# Mutational analysis of a minibinder against a rosid methyltransferase domain-containing protein

Target sequence: MKYEEEEEEDLRVPQHRKISVLIGKARIESKHEVLDIGCGWGTFAIEVVKQTGCKYTGITLSKEQLNFAELKVKDAGLQDRIRFLLCDYRELPDTIKYDRIISWQLLGDY

Starting binder sequence: QSAARQLLARAKEAGLSDDVIIARLTPLPPEGDTRRYRVRVLQTGVVVDMTQDDVRELIRILAQ

In silico complex, binder last:
């Protein structure tokens, strides 16, 4: 894993501000349910829920990411709003109830 | 092509980068028993109306 903080890094665009802009543009509200496909290490989920109060479901195929993200959510006290699943998409409920779908994947020729 | 692939292709044509995709889903009146949604890619403004099955396919593609 590369540690970017060990290099001189341009910090002109804080991640907190980027997340706030995305929340505003996506108009995420506390009544909404958000699906995050490829939820990573949990930082985005925590910040979105802190700012909006929404319900958040993150899915990942990585046990390492899942374990780390769940610990972060527990430490933040947000287990009642944030859920992570080690699953493929087929384990999601049959009814599509998500108001927003977010994915950090590369957009290839799918 | 499916509605899911049309959405992604049109978003790419409209200049969507490989950073993140954010889709807003708005329920539409159903057709019979088929639930439908208006799906908008917020970074580009691309819109495709989808059935529930089309949305599931979009999720499948994005999960790969």
């Amino acid at each position: 894993m590369k540690y970017e903080e060990e290099e001189e890094e341009d910090l002109r665009v804080p991640q907190h501000r980027k997340i706030s802009v995305l929340i505003g543009k996506a108009r995420i509200e506390s009544k909404h349910e958000v699906l995050d496909i490829g939820c990573g290490w949990g930082t985005f989920a925590i910040e979105v829920v802190k700012q909006t109060g929404c319900k958040y479901t993150g899915i990942t195929l990585s046990k390492e990411q899942l374990n780390f993200a769940e610990l972060k959510v527990k430490d933040a006290g947000l287990q009642d709003r944030i859920r992570f699943l080690l699953c493929d998409y087929r384990e999601l409920p049959d009814t599509i109830k998500y108001d927003r779908i977010i994915s950090w994947q590369l957009l290839g020729d799918y | 092509q499916s509605a899911a692939r049309q959405l992604l292709a049109r978003a790419k044509e409209a200049g969507l980068s490989d950073d993140v995709i954010i889709a807003r889903l708005t329920p539409l009146p159903p057709e019979g028993d088929t639930r439908r949604y208006r799906v908008r890619v917020l970074q580009t403004g691309v819109v495709v109306d989808m059935t529930q099955d089309d949305v599931r396919e979009l999720i499948r593609i994005l999960a790969q």

The target is a methyltransferase domain-containing protein from rosids, and the binder has 64 residues. The binder's first strand pairs with the target strand running from Asp99 to Ser103. Its second helix lies against target Leu35, Ile37 and the stretch from Tyr89 to Ile96. All structures and changes in binding are computed, and none has been confirmed by measurement. Each trial is compared with the baseline, the best design up to that point.

## L25A

Binder Leu25, in the first strand, forms a backbone hydrogen bond with target Asp99 and rests against target Ile101. In the L25A variant, the binder's predicted hold on the target is far weaker. No reliable binding arrangement emerges, and leucine stays. Alanine retains the backbone groups, so the likely cause is lost hydrophobic bulk.

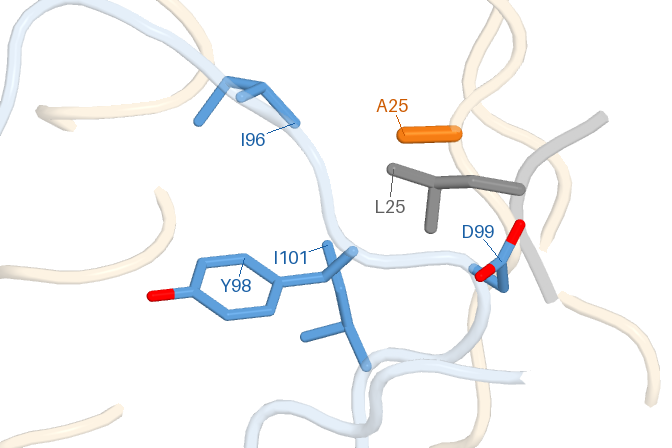
L25A near target Asp99 and Ile101, with the old side chain gray, the new one orange and target residues blue. Only one of the repeated predictions is pictured each time, with dashes for its possible hydrogen bonds; a bond that most other predictions lack is treated as absent in the text.

## V20E

Binder Val20, in the loop before that strand, lies against target Trp104. What V20E does to modelled binding is weaken it greatly. The complex no longer takes a well-defined form, and valine is retained. A carboxylate is probably costly to shield from water against an aromatic ring.

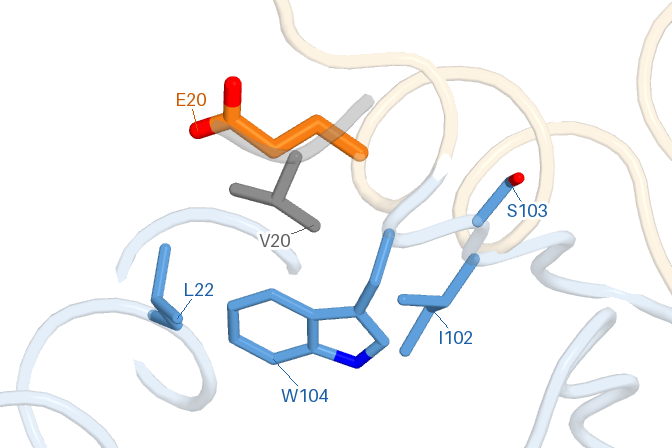
V20E overlaid on the baseline pose, beside target Leu22, Ile102 and Trp104.

## L42F

Binder Leu42 sits in a loop and touches target Ala26. Were the binder to take on L42F, the expected result would be essentially no change in binding. The ring keeps Ala26 and also reaches target Arg100, suggesting spare room but little reward for filling it. The baseline stands.

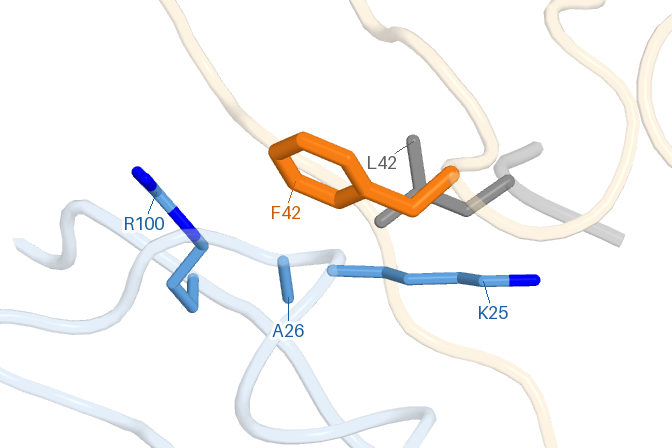
L42F with target Lys25, Ala26 and Arg100.

## D19W

Binder Asp19, a loop residue, only grazes target Trp104. The model suggests that D19W leaves affinity far higher than before, and this variant becomes the baseline. Trp19 lies against target Leu106 and forms a backbone hydrogen bond with target Gln105. Replacing a charge with a broad nonpolar surface may settle the loop and extend the strand pairing.

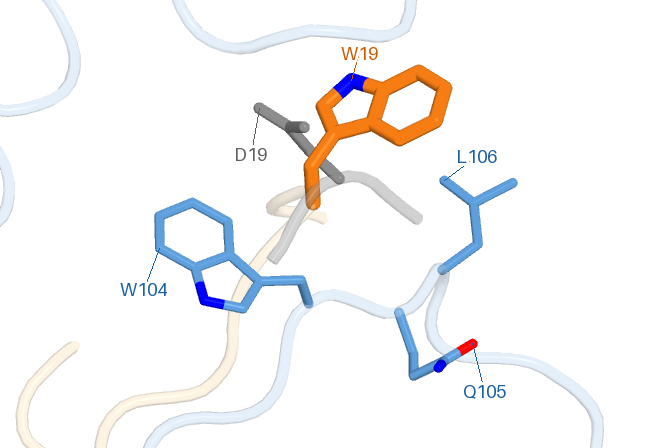
D19W with target Trp104, Gln105 and Leu106.

## L62I

Binder Leu62, near the end of the second helix, contacts target Ile37 and Ser103. Relative to the baseline, L62I is predicted to strongly disfavor complex formation. The binder cannot be placed with confidence, and leucine is kept. Since the residues are isomers, shape probably matters: isoleucine branches closer to the backbone and suits helices less well.

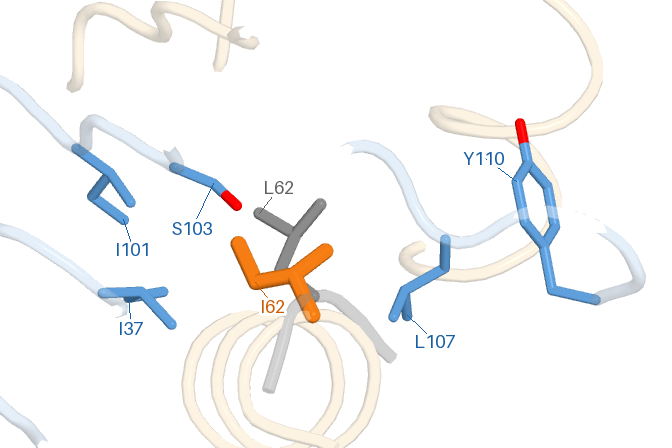
L62I with target Ile37, Ser103 and Leu107.

## A23F

Binder Ala23, midway along the first strand, pairs through its backbone with target Ile101. In the A23F variant, the computed hold on the target is much weaker, so the mutation is dropped. The binder shifts, and Phe23 meets target Ala26 and Arg100 instead. Binder Leu42 picks up target Lys25, but the backbone bonds of binder residues 19, 23 and 25 disappear, as does the contact of Val20 with target Trp104. The ring seems too bulky for the original pairing.

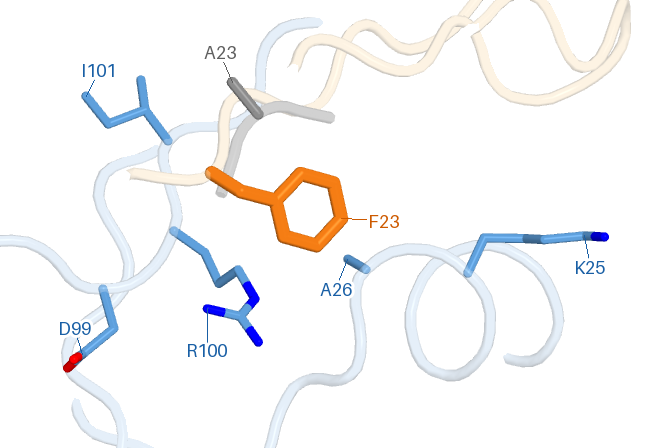
A23F with target Ala26, Arg100 and Ile101.

## R56I

Binder Arg56, in the second helix, hydrogen-bonds to the backbone of target Leu92 and Pro93 and forms a salt bridge with target Asp94. The predicted effect of R56I is to weaken binding sharply. Ile56 makes no lasting contact, and a gain between binder Ile22 and target Ile102 does not compensate. Arginine stays, its reach and hydrogen-bond donors apparently suiting this loop's carbonyls.

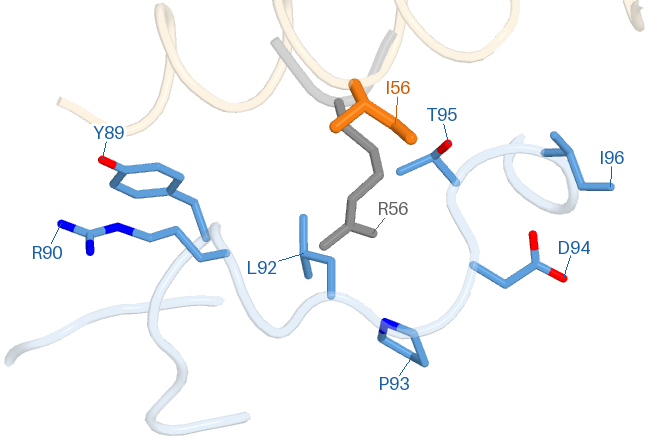
R56I with target Leu92, Pro93 and Asp94.

## A23L/R24E

Binder Ala23 pairs with target Ile101, while its neighbor Arg24 lies against target Arg100, close to the like charges of both that residue and target Arg27. Were the binder to take on A23L/R24E, the predicted result would be an improvement in binding. Both mutations enter the baseline.

Leu23 keeps the backbone bond and adds packing against Ile101, apparently fitting where the rigid phenylalanine ring does not. Glu24 replaces repulsion with a salt bridge to Arg100, and binder Gln52 gains a hydrogen bond to the backbone of target Ile96. Either mutation could account for the benefit, as neither is tested alone.

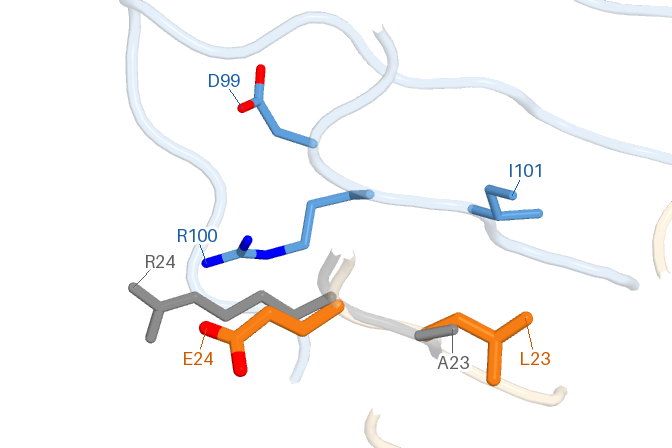
A23L/R24E with target Asp99, Arg100 and Ile101.

## L25I

Binder Leu25 still bonds to the backbone of target Asp99 and touches target Ile101. The model suggests that L25I leaves affinity about where it was, and the baseline is unchanged. Ile25 preserves these contacts and also packs against Asp99, although binder Gln52 and Arg56 lose some contact with the target's Thr95–Ile96 segment. Read alongside L25A, this suggests that hydrophobic bulk matters more here than branching.

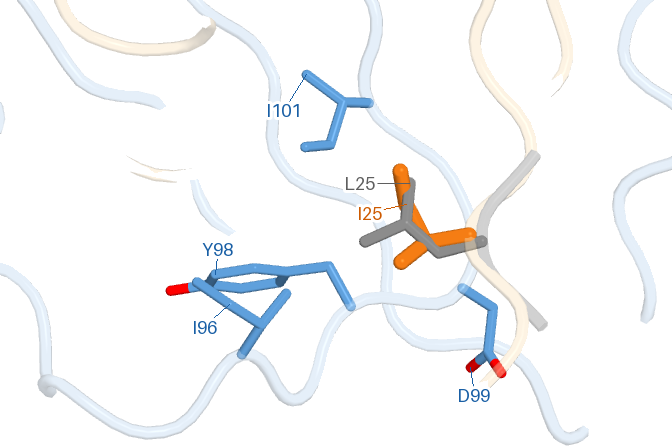
L25I with target Ile96, Asp99 and Ile101.

## Q52R/L62K

Binder Gln52, in the second helix, hydrogen-bonds to the backbone of target Asp94 and Ile96 and touches Thr95 and Ile96. Binder Leu62 contacts target Ile37 and Ser103, with a backbone hydrogen bond to Gln105. In the model, Q52R/L62K seems to disfavor complex formation heavily. No dependable pose is found, and neither mutation is kept. Placing lysine's charge against Ile37 is a plausible cause, but Arg52 may contribute.

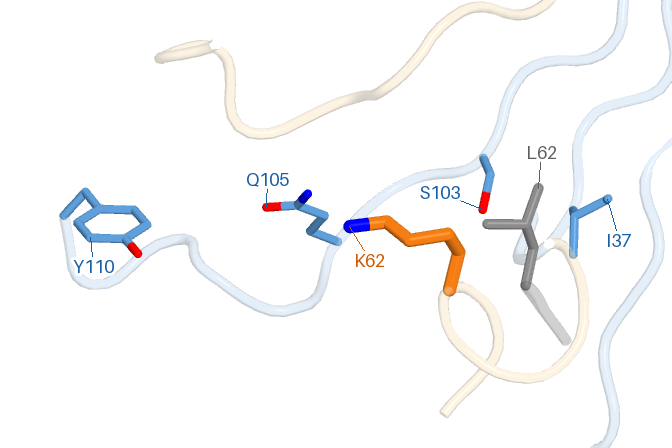
L62K, from the Q52R/L62K pair, with target Ile37, Ser103 and Gln105.

## Q52H/I59Y

This trial changes binder Gln52, the partner of the target's Asp94–Ile96 loop, together with binder Ile59, which nestles among target Leu35, Ile37, Leu92 and Ile101. In the Q52H/I59Y variant, the predicted hold is weaker, and the pair is set aside.

His52 retains only packing against Ile96, and Tyr59 only Leu35 and Ile101. Binder Leu8 reaches target Tyr110, but binder Tyr37 loses its hydrogen bond to target Ile96, and binder Arg56 its packing there. Lost hydrogen bonds and a poorly fitting ring are both possible causes.

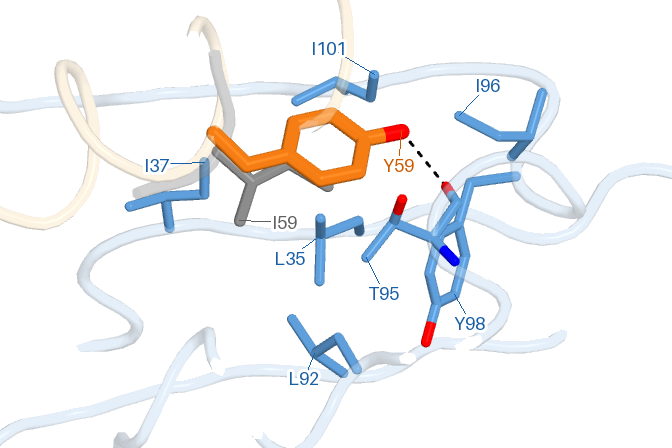
I59Y, from the Q52H/I59Y pair, with target Leu35, Ile37, Leu92 and Ile101.

## I59L

Here binder Ile59 is changed alone within that same hydrophobic cluster. What I59L does to computed binding is weaken it, so isoleucine remains. Leu59 keeps only target Ile101, and binder Gln52 and Arg56 loosen from the target's Thr95–Ile96 segment. New contacts at binder Leu42, Leu62 and Ala63 do not make up the difference. The cluster appears to favor isoleucine's particular shape.

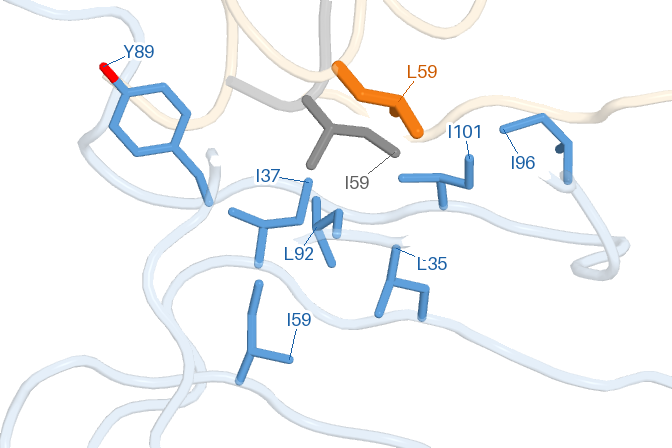
I59L with target Leu35, Ile37, Leu92 and Ile101.

## Y37F

Binder Tyr37, in the second strand, rests on target Ile96 and hydrogen-bonds to its backbone. With Y37F, the expected result is little or no change in binding, and the mutation is not adopted. Phe37 keeps the packing, while binder Arg35 gains a hydrogen bond to the Ile96 backbone, perhaps standing in for the missing hydroxyl.

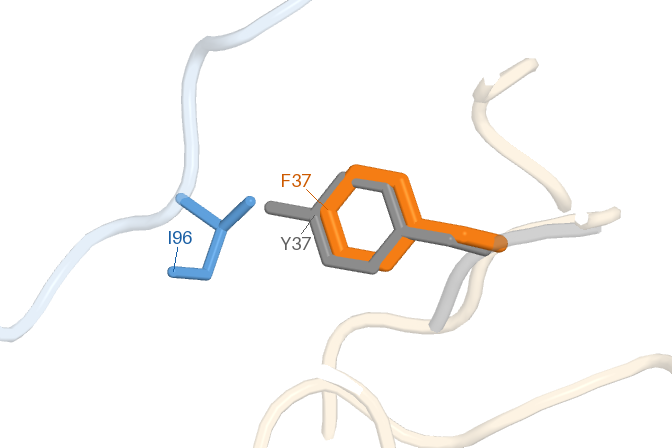
Y37F beside target Ile96.

## Q52N

Binder Gln52 is now mutated alone, at its contacts with target Asp94, Thr95 and Ile96. The model suggests that Q52N leaves affinity higher than before, and it joins the baseline. Asn52 makes the same hydrogen bonds and packing, so the contacts do not explain the gain. A shorter amide might lose less freedom on binding.

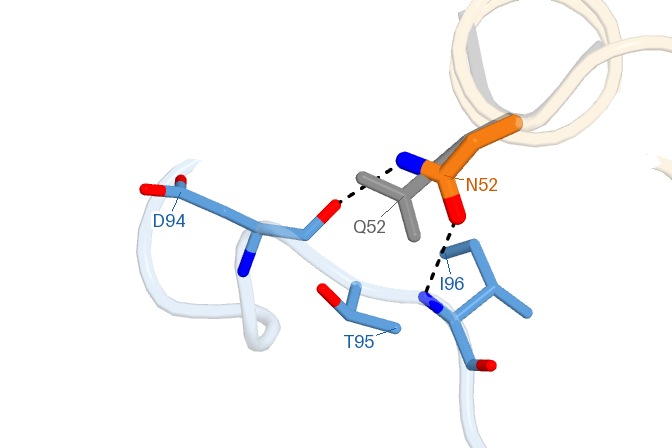
Q52N with target Asp94, Thr95 and Ile96.

## K12G

Binder Lys12, in the first helix, forms a salt bridge with target Asp109 in the starting design but has no persistent partner in the baseline. K12G is predicted to leave complex formation largely unaffected and is not carried forward. Gly12 likewise has no partner, and binder Ile21 stops packing against target Ser103. The lysine seems dispensable at this stage.

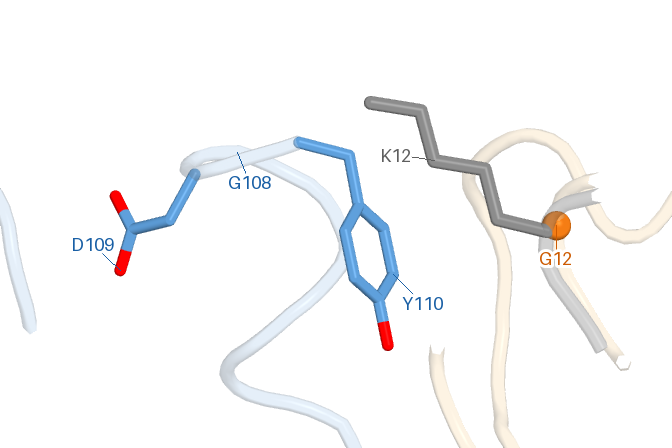
K12G near target Gly108, Asp109 and Tyr110.

## N52L/R56L

Binder Asn52 hydrogen-bonds to the backbone of target Asp94 and Ile96, while binder Arg56 bonds to that of Pro93 and touches Ile96. In the N52L/R56L variant, the modelled hold is weaker, and the baseline stands. Leu52 still lies along the loop and Leu56 only brushes Ile96, while binder Val20 gains target Leu22. Neither leucine side chain can hydrogen-bond, which probably explains the loss and agrees with R56I, though their separate effects are unknown.

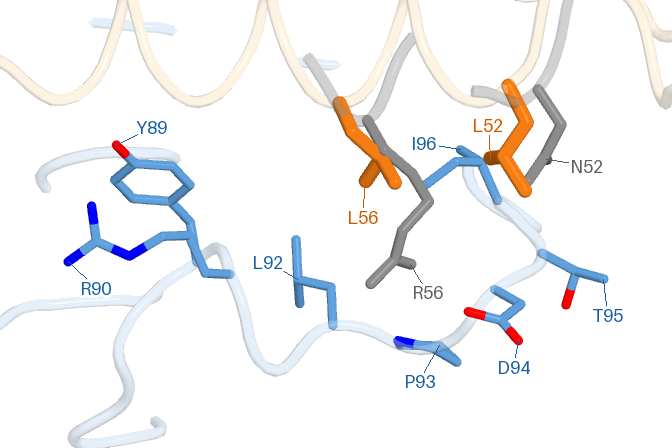
N52L/R56L with target Pro93, Asp94, Thr95 and Ile96.

## The final design

The best design carries D19W/A23L/R24E/Q52N. It is predicted to bind far better than the starting design, through a confidently modelled interface.

Final binder sequence: QSAARQLLARAKEAGLSDWVIILELTPLPPEGDTRRYRVRVLQTGVVVDMTNDDVRELIRILAQ

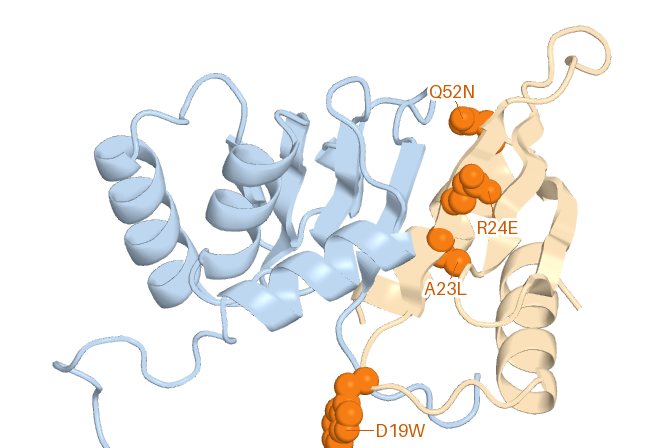
The final complex, with the target pale blue, the binder pale orange and the side chains that differ from the start as orange spheres.

## What the target wants from a binder

The predictions favor a strand paired with target Asp99, Ile101 and Ser103 through binder positions 25, 23 and 21. Position 25 needs a substantial aliphatic side chain, either leucine or isoleucine. Leu23 and Glu24 are favored as a pair, with the acid facing target Arg100. In the preceding loop, nonpolar Val20 suits target Trp104. Tryptophan at 19 brings a large predicted gain, although its contacts are not among those of the final interface, leaving its role uncertain.

On the second helix, the predictions favor Ile59 and Leu62 against the hydrophobic surface around target Ile37, and the hydrogen-bond donors Asn52 and Arg56 against the backbone from target Pro93 to Ile96. Binder positions 12, 37 and 42 tolerate the mutations tried.

The changes to avoid are a negative charge at binder position 20, a bulky ring at 23, a small residue at 25 and an aliphatic residue at 56. At 59 and 62, even exchanging leucine and isoleucine lowers predicted binding.